The target is the uncharacterized isomerase mll1393 from Mesorhizobium japonicum.

Target sequence: MQTRNYLLYDVFTTERLAGNPLAVVLDCKGLDTIAMQAIAREFNLSETVFVLPPDNPKHKNRIRIFTPDYEMPFAGHPTVGSAIALAELAGESGAGIFVLEENIGPVRCAVSRHDGAAFAEFDLAKLPEPLQLEADPQAIGAALGLAPHEIGFENHRVAFWSAGVPYVTIPVANLEAAGRIRLDNQAWSELAPRKSEWAFASPYVYCRETVNHESAFHVRMIVPGTPSYEDPATGSAAAAFAGAIMHFDAPTDGISQLWIEQGLEMGRPSRIRLELTVQGGKLASARIGGHAVKVADGKLFI

Starting nanobody, numbered sequentially along the chain: ELQLVESGGGLVQAGGSLTVSCAASGFTFSRYAMGWSRQAPGKERELVAGISSGGSTYYADTVKGRFTISRDNAKNTLYLQMNSLKPEDTAMYYCAKGDYGRYDYPSFDYWGQGTQVTVSG

Predicted structure:
Amino acid sequence: MQTRNYLLYDVFTTERLAGNPLAVVLDCKGLDTIAMQAIAREFNLSETVFVLPPDNPKHKNRIRIFTPDYEMPFAGHPTVGSAIALAELAGESGAGIFVLEENIGPVRCAVSRHDGAAFAEFDLAKLPEPLQLEADPQAIGAALGLAPHEIGFENHRVAFWSAGVPYVTIPVANLEAAGRIRLDNQAWSELAPRKSEWAFASPYVYCRETVNHESAFHVRMIVPGTPSYEDPATGSAAAAFAGAIMHFDAPTDGISQLWIEQGLEMGRPSRIRLELTVQGGKLASARIGGHAVKVADGKLFI
Amino acid sequence: ELQLVESGGGLVQAGGSLTVSCAASGFTFSRYAMGWSRQAPGKERELVAGISSGGSTYYADTVKGRFTISRDNAKNTLYLQMNSLKPEDTAMYYCAKGDYGRYDYPSFDYWGQGTQVTVSG
């Protein structure tokens, strides 16, 4: 019988029992891919991380990231949560920078700590790009259970953006409209662009009205399916959304830091920090970051 | 209402060929991935072949090179051409409709009632 220690963290939150949960399995040398996939299925969280020794000894660790059904080359909240978890496990209390090796390549993580609130961030490897979408706001509204006049606010319109994973970014009038959305999978399948050979892009619903004064936007992300799934905090969608912000809000040159609130309606309040560096009216770089907090630890008997 | 109706099954000698087809209704066929699963007596259902809305294909290793999946979007019909059949291919063959859900791989959420394929041997 072999055992592995694991940690449970809630990511994109300073509060336990909120944010996007993450399992971090320690000391995974000697586990094969089939075992890692089975363990990820056992946890049944959005993602489970497996910590391995780095290939380059100057790097912190190698990590592998699994959904219950397949391995991912990279994911936002697993990177943030792993960076914080590994720094805390090592007793590192100050600001630091280290590299996590992921299947996509090395990811440089910046970690800081204040009064029990650990924070990590990383640079986007790919900046958002616009994608073509020929969707009628009336059809979008019908697929979400909203009236056509509830789609859009100010100059913001429905768009399609990707910083690796494409999302349909959908402005809605206010919090009341955002709170009423209900995805009709069949209606959505009639209008949605594809994110891949096998799947439709997910709707990323946002409005300017927010619950927290510190937030720039309130968002919801619903993955189509039977049943559909609402994600508490979606880093890849926030990365795509940076394109919509640049296009519609056109922030001035310099560095802007924005908090995006998510997960409130599904009961796991979360917040993602998006940092935009603008030069000559264009996005030069961006960062995704957030807090994470330890919830539990334990042993797997495998 | 959503329906998948398979046909074309039957008895065939080992080494022979058979085409099964699936008539689909109640959804916009061209927008969904489609596939074939099979279930032999006492065994779990297994994915045999899949085809995306754009025409990309997937085959299980046990049938690769022998089976060909295709679709006719104008007729809302899915096909499986089965060549070089073996007794191990004996199973109930089910048409499957894709769940355009979370994943970048063939995933299905609805199956027809199936058509029996029996390979003598």

Every structure and binding outcome here is computed, not measured.

## Mutant 1: T28K/S52M/R102W

The starting nanobody is our first template, the best design so far. Its T28 hydrogen-bonds to target E190, S52 contacts target E197 and W198, and R102 contacts target V223 and the P227 backbone.

T28K/S52M/R102W on the binder: predicted binding sharply down. No reliable pose emerges. Bulky replacements may disrupt the polar contacts, but no single swap can be blamed.

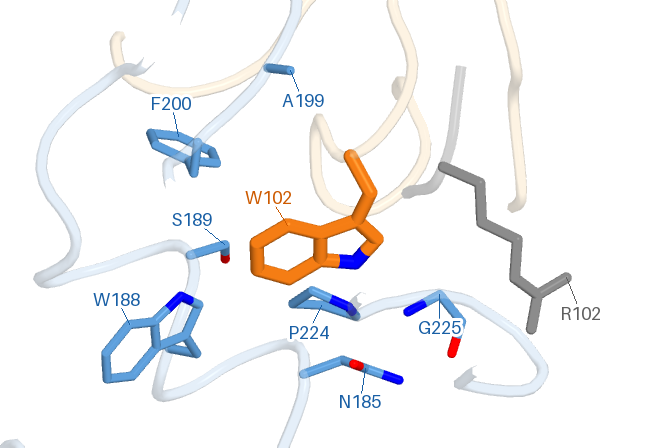
R102W near target F200, P224 and G225, with the old binder overlaid on the new pose (old side chain gray, new orange, target blue). In every panel, a dashed line is a polar contact in that particular model; only those that persist from model to model count as bonds in the text.

## Mutant 2: S52M/S56R/Y100L

Binder S52 and S56 both hydrogen-bond to target E197, while Y100 grazes target F200, P224 and G225.

The binder with S52M/S56R/Y100L should bind far less avidly than the template. Again the pose is uncertain. Both mutants contain S52M, which suggests, without proving, that methionine fits poorly beside target E197 and W198.

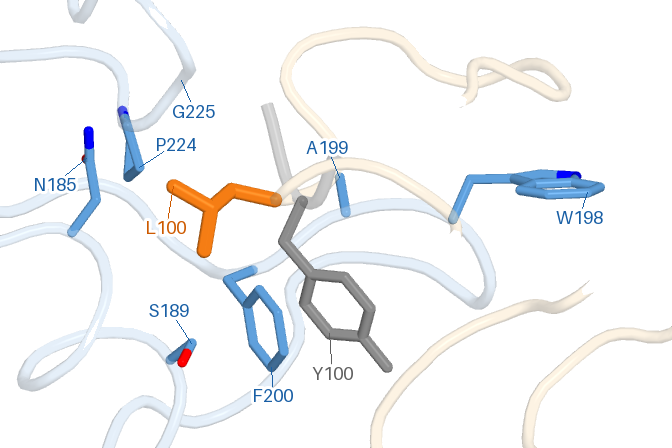
Y100L near target F200, P224 and G225.

## Mutant 3: K97R/G98Q/S107K

None of these three residues in the binder's CDR3 loop starts with a steady target contact.

K97R/G98Q/S107K is predicted to render the binder far more potent at binding, and this mutant becomes the template. Binder K107 forms a salt bridge with target D69, Q98 brushes target W198, and R97 has no lasting contact. Elsewhere, binder Y32 gains packing against target F200 and S53 a backbone hydrogen bond with target E197, while binder Y58 and R102 lose contacts. The new charge pair is a plausible cause, though it is not isolated.

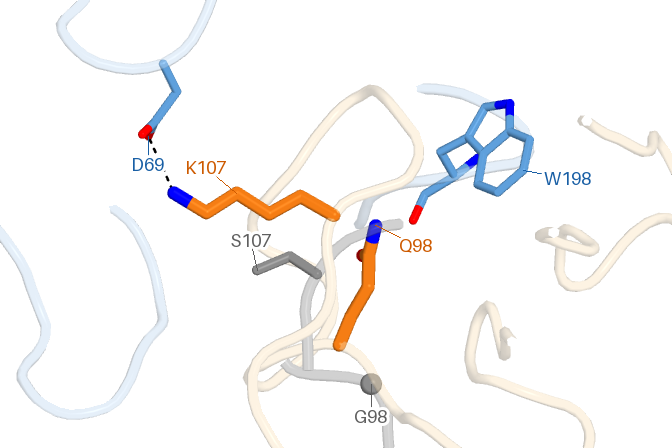
S107K and G98Q with target D69 and W198.

## Mutant 4: S52T/Q98D

Binder S52 hydrogen-bonds to target E197 and rests against W198, which binder Q98 only brushes.

S52T/Q98D on the binder: predicted binding flat, so the template stays. T52 keeps the packing without the hydrogen bond, and D98 remains marginal. Position 52 apparently tolerates a small increase in size.

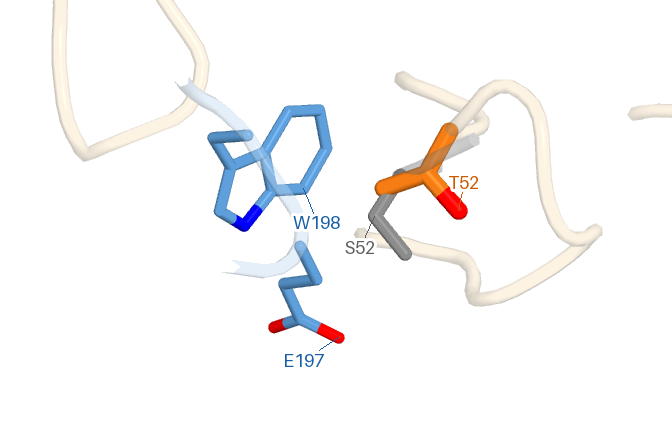
S52T with target E197 and W198.

## Mutant 5: T28K/Q98D/D109G

Binder T28 hydrogen-bonds to target E190, Q98 grazes target W198, and D109 has no stable target partner.

The binder with T28K/Q98D/D109G should bind far less avidly than the template. K28 lies against target E190 without a salt bridge. Binder S53 loses its backbone bond to target E197, and D99 loses contacts with target G225 and T226. Glycine at 109 may loosen CDR3, although the other swaps could contribute.

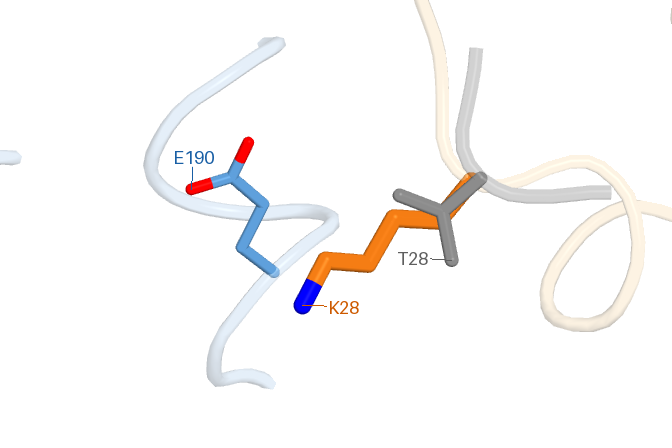
T28K beside target E190.

## Mutant 6: T28R/Q98D

The starting contacts are again binder T28 with target E190 and, faintly, Q98 with target W198.

T28R/Q98D is predicted to render the binder slightly more potent at binding, and both swaps enter the template. R28 forms a salt bridge with target E190, D98 still only skims target W198, and binder Y100 gains packing against target T226. The charge pair may help, perhaps offset by losses such as binder Y32's contact with target F200.

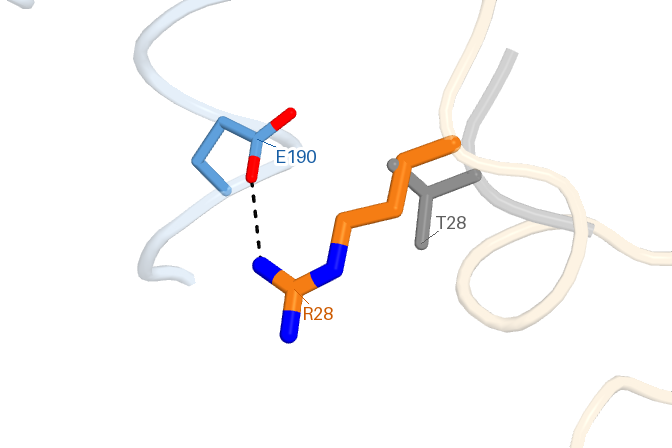
T28R beside target E190.

## Mutant 7: R28T/R102K

Binder R28 pairs with target E190, while R102 lies against target G225 and hydrogen-bonds to the P227 backbone.

R28T/R102K on the binder: predicted binding level with the template, which is kept. T28 restores a hydrogen bond to target E190, and K102 retains only the packing. Neither arginine appears essential.

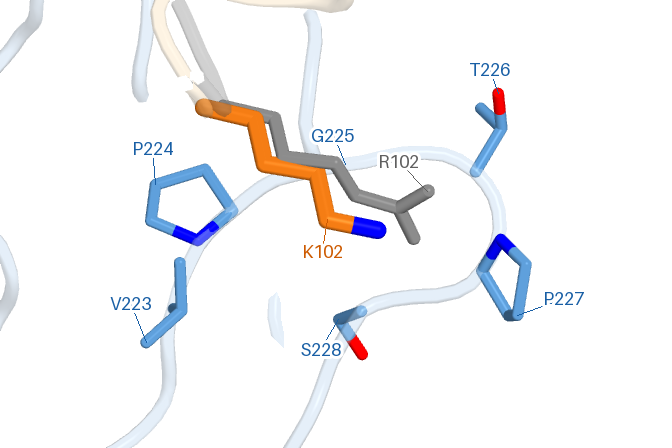
R102K along target V223 to S228.

## Mutant 8: R28K/G50S

Binder R28 holds its salt bridge to target E190, and G50 scarcely reaches target W198.

The binder with R28K/G50S should bind about as avidly as the template, so neither swap is kept. K28 touches target E190 without the bridge, S50 packs against target W198, and binder S56 loses packing with target E197. Small gains and losses may cancel.

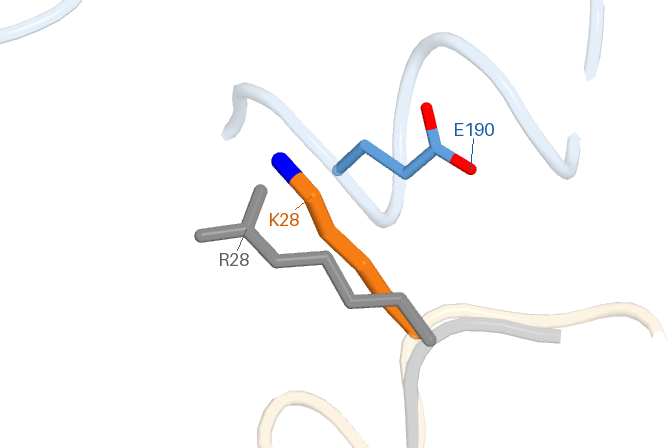
R28K beside target E190.

## Mutant 9: R28K/F108M

Binder R28, the partner of target E190, now changes along with F108, which lightly touches target W198.

R28K/F108M probably renders the binder less potent in predicted binding, and the template stays. K28 again lacks the bridge, while M108 keeps the light touch. The contacts do not explain the difference from mutant 8; perhaps phenylalanine supports the loop's shape.

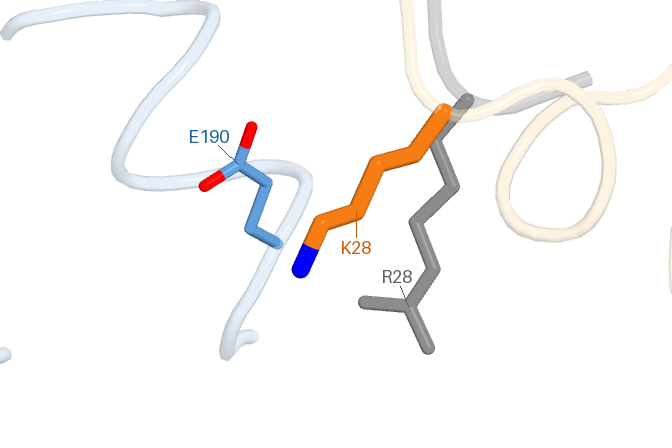
R28K with target E190.

## Mutant 10: D99N/K107R

Binder D99 packs against target G225 and T226, hydrogen-bonding to both backbone and side chain of T226. In this template, K107 has no steady target contact.

D99N/K107R on the binder: predicted binding slightly up, giving a new template. N99 keeps the G225 packing and the backbone bond, R107 forms a salt bridge with target D69, and binder Y100 gains packing against target G225. Arginine's reach may help, but the two swaps are not separated here.

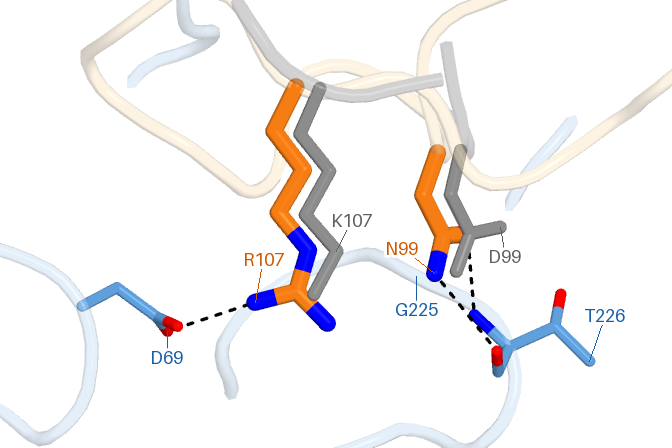
D99N and K107R with target D69, G225 and T226.

## Mutant 11: R28T/R107K

Binder R28 now only grazes target E190, while R107 pairs with target D69.

The binder with R28T/R107K should bind as avidly as the template, which stays. T28 hydrogen-bonds to target E190, and K107 keeps the salt bridge. Either positive residue seems to serve at 107, hinting that N99 contributes to the preceding gain.

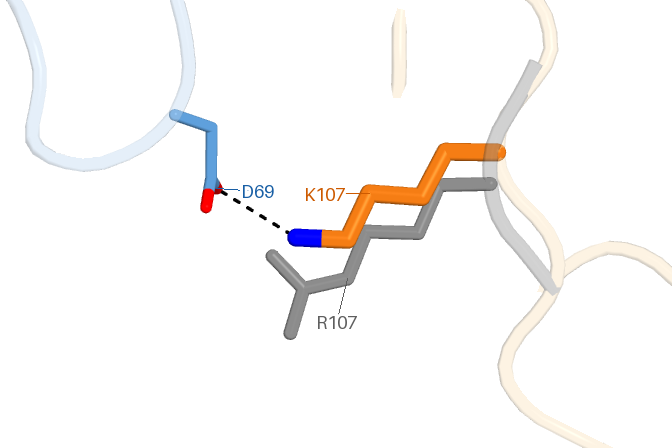
R107K beside target D69.

## Mutant 12: F27Y/R28T/R107K

The same two arginines, facing target E190 and D69, change together with binder F27, which has no lasting target contact.

F27Y/R28T/R107K is predicted to render the binder neither more nor less potent at binding, and the template is unchanged. T28 and K107 make their hydrogen bond and salt bridge again. Y27 finds no partner, so its added hydroxyl probably matters little.

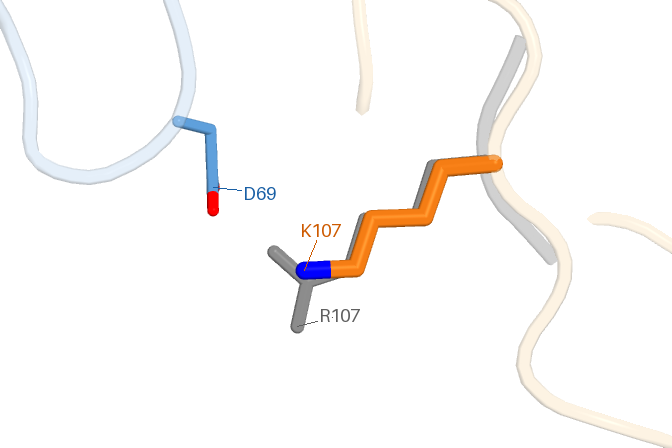
R107K with target D69.

## Mutant 13: D104V/Y105K

Binder D104 hydrogen-bonds to target S196. Binder Y105 hydrogen-bonds to target D69 and packs against D69 and Y70.

D104V/Y105K on the binder: predicted binding down against the template. V104 touches target Y70 and K195, while K105 touches target Y70 without pairing with D69. Losing both hydrogen bonds and the aromatic ring likely explains the drop. A positive charge near an acid does not guarantee a salt bridge.

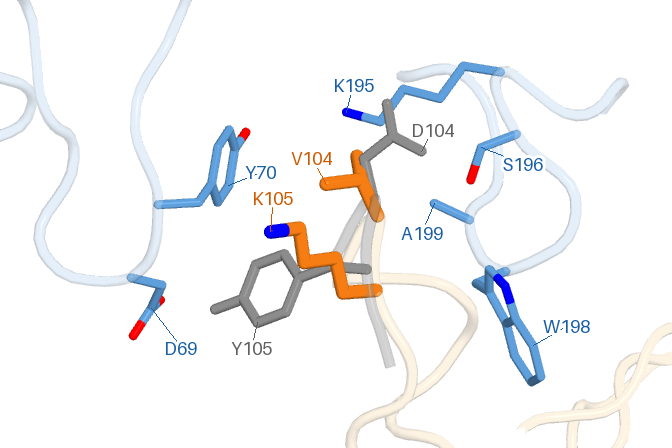
D104V and Y105K with target D69, Y70, K195 and S196.

## Mutant 14: R28T/N99S/R107K

Binder N99 rests against target G225 and bonds to the T226 backbone. R28 grazes target E190, and R107 pairs with target D69.

The binder with R28T/N99S/R107K should bind less avidly than the template. S99 keeps the backbone bond, but both it and binder Y100 lose packing against target G225. Only N99S separates this from mutant 11, so serine is probably too short to maintain that packing.

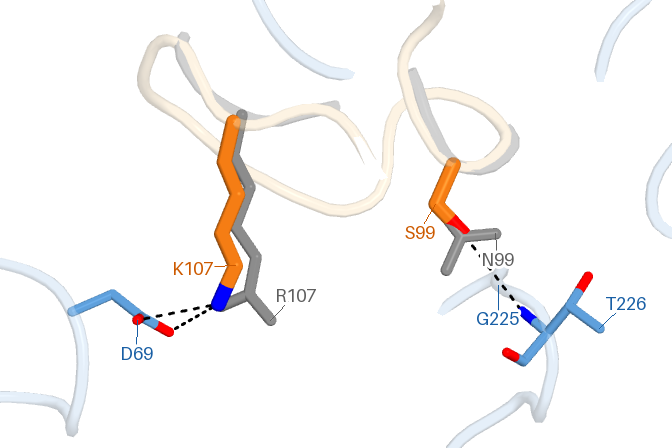
N99S and R107K with target D69, G225 and T226.

## What the target favors

The best design is mutant 10, which carries T28R/K97R/G98D/D99N/S107R and is predicted to bind far better than the start.

Final sequence: ELQLVESGGGLVQAGGSLTVSCAASGFRFSRYAMGWSRQAPGKERELVAGISSGGSTYYADTVKGRFTISRDNAKNTLYLQMNSLKPEDTAMYYCARDNYGRYDYPRFDYWGQGTQVTVSG

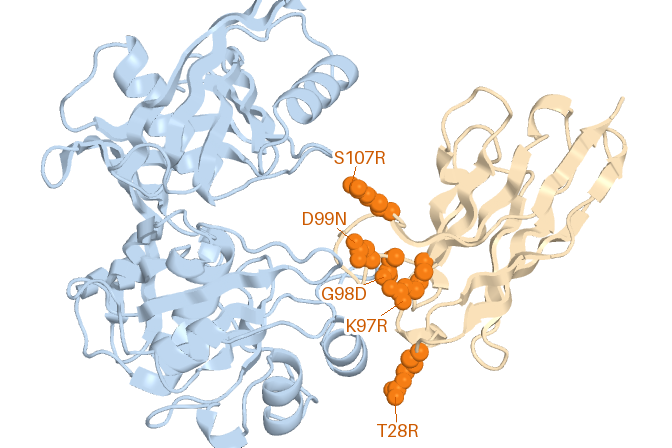
The final complex, with the target pale blue, the binder pale orange and side chains changed from the start as orange spheres.

The predictions favor arginine or lysine at binder 107, facing target D69, and asparagine over serine at 99, against target G225 and T226. They also favor keeping binder D104 and Y105, which hydrogen-bond to target S196 and D69.

Compact binder residues A33, S52, S56 and P106 fit around target E197 and W198, while binder R31 and Y32 hydrogen-bond around target S189. Binder position 28 accepts threonine or arginine, and 102 either positive residue.

The predictions argue against S52M, R102W, S56R, Y100L and D109G, though each is seen only in combination. Overall, they favor small side chains beside target W198, a positive charge at target D69, and a CDR3 that keeps its packing and hydrogen bonds.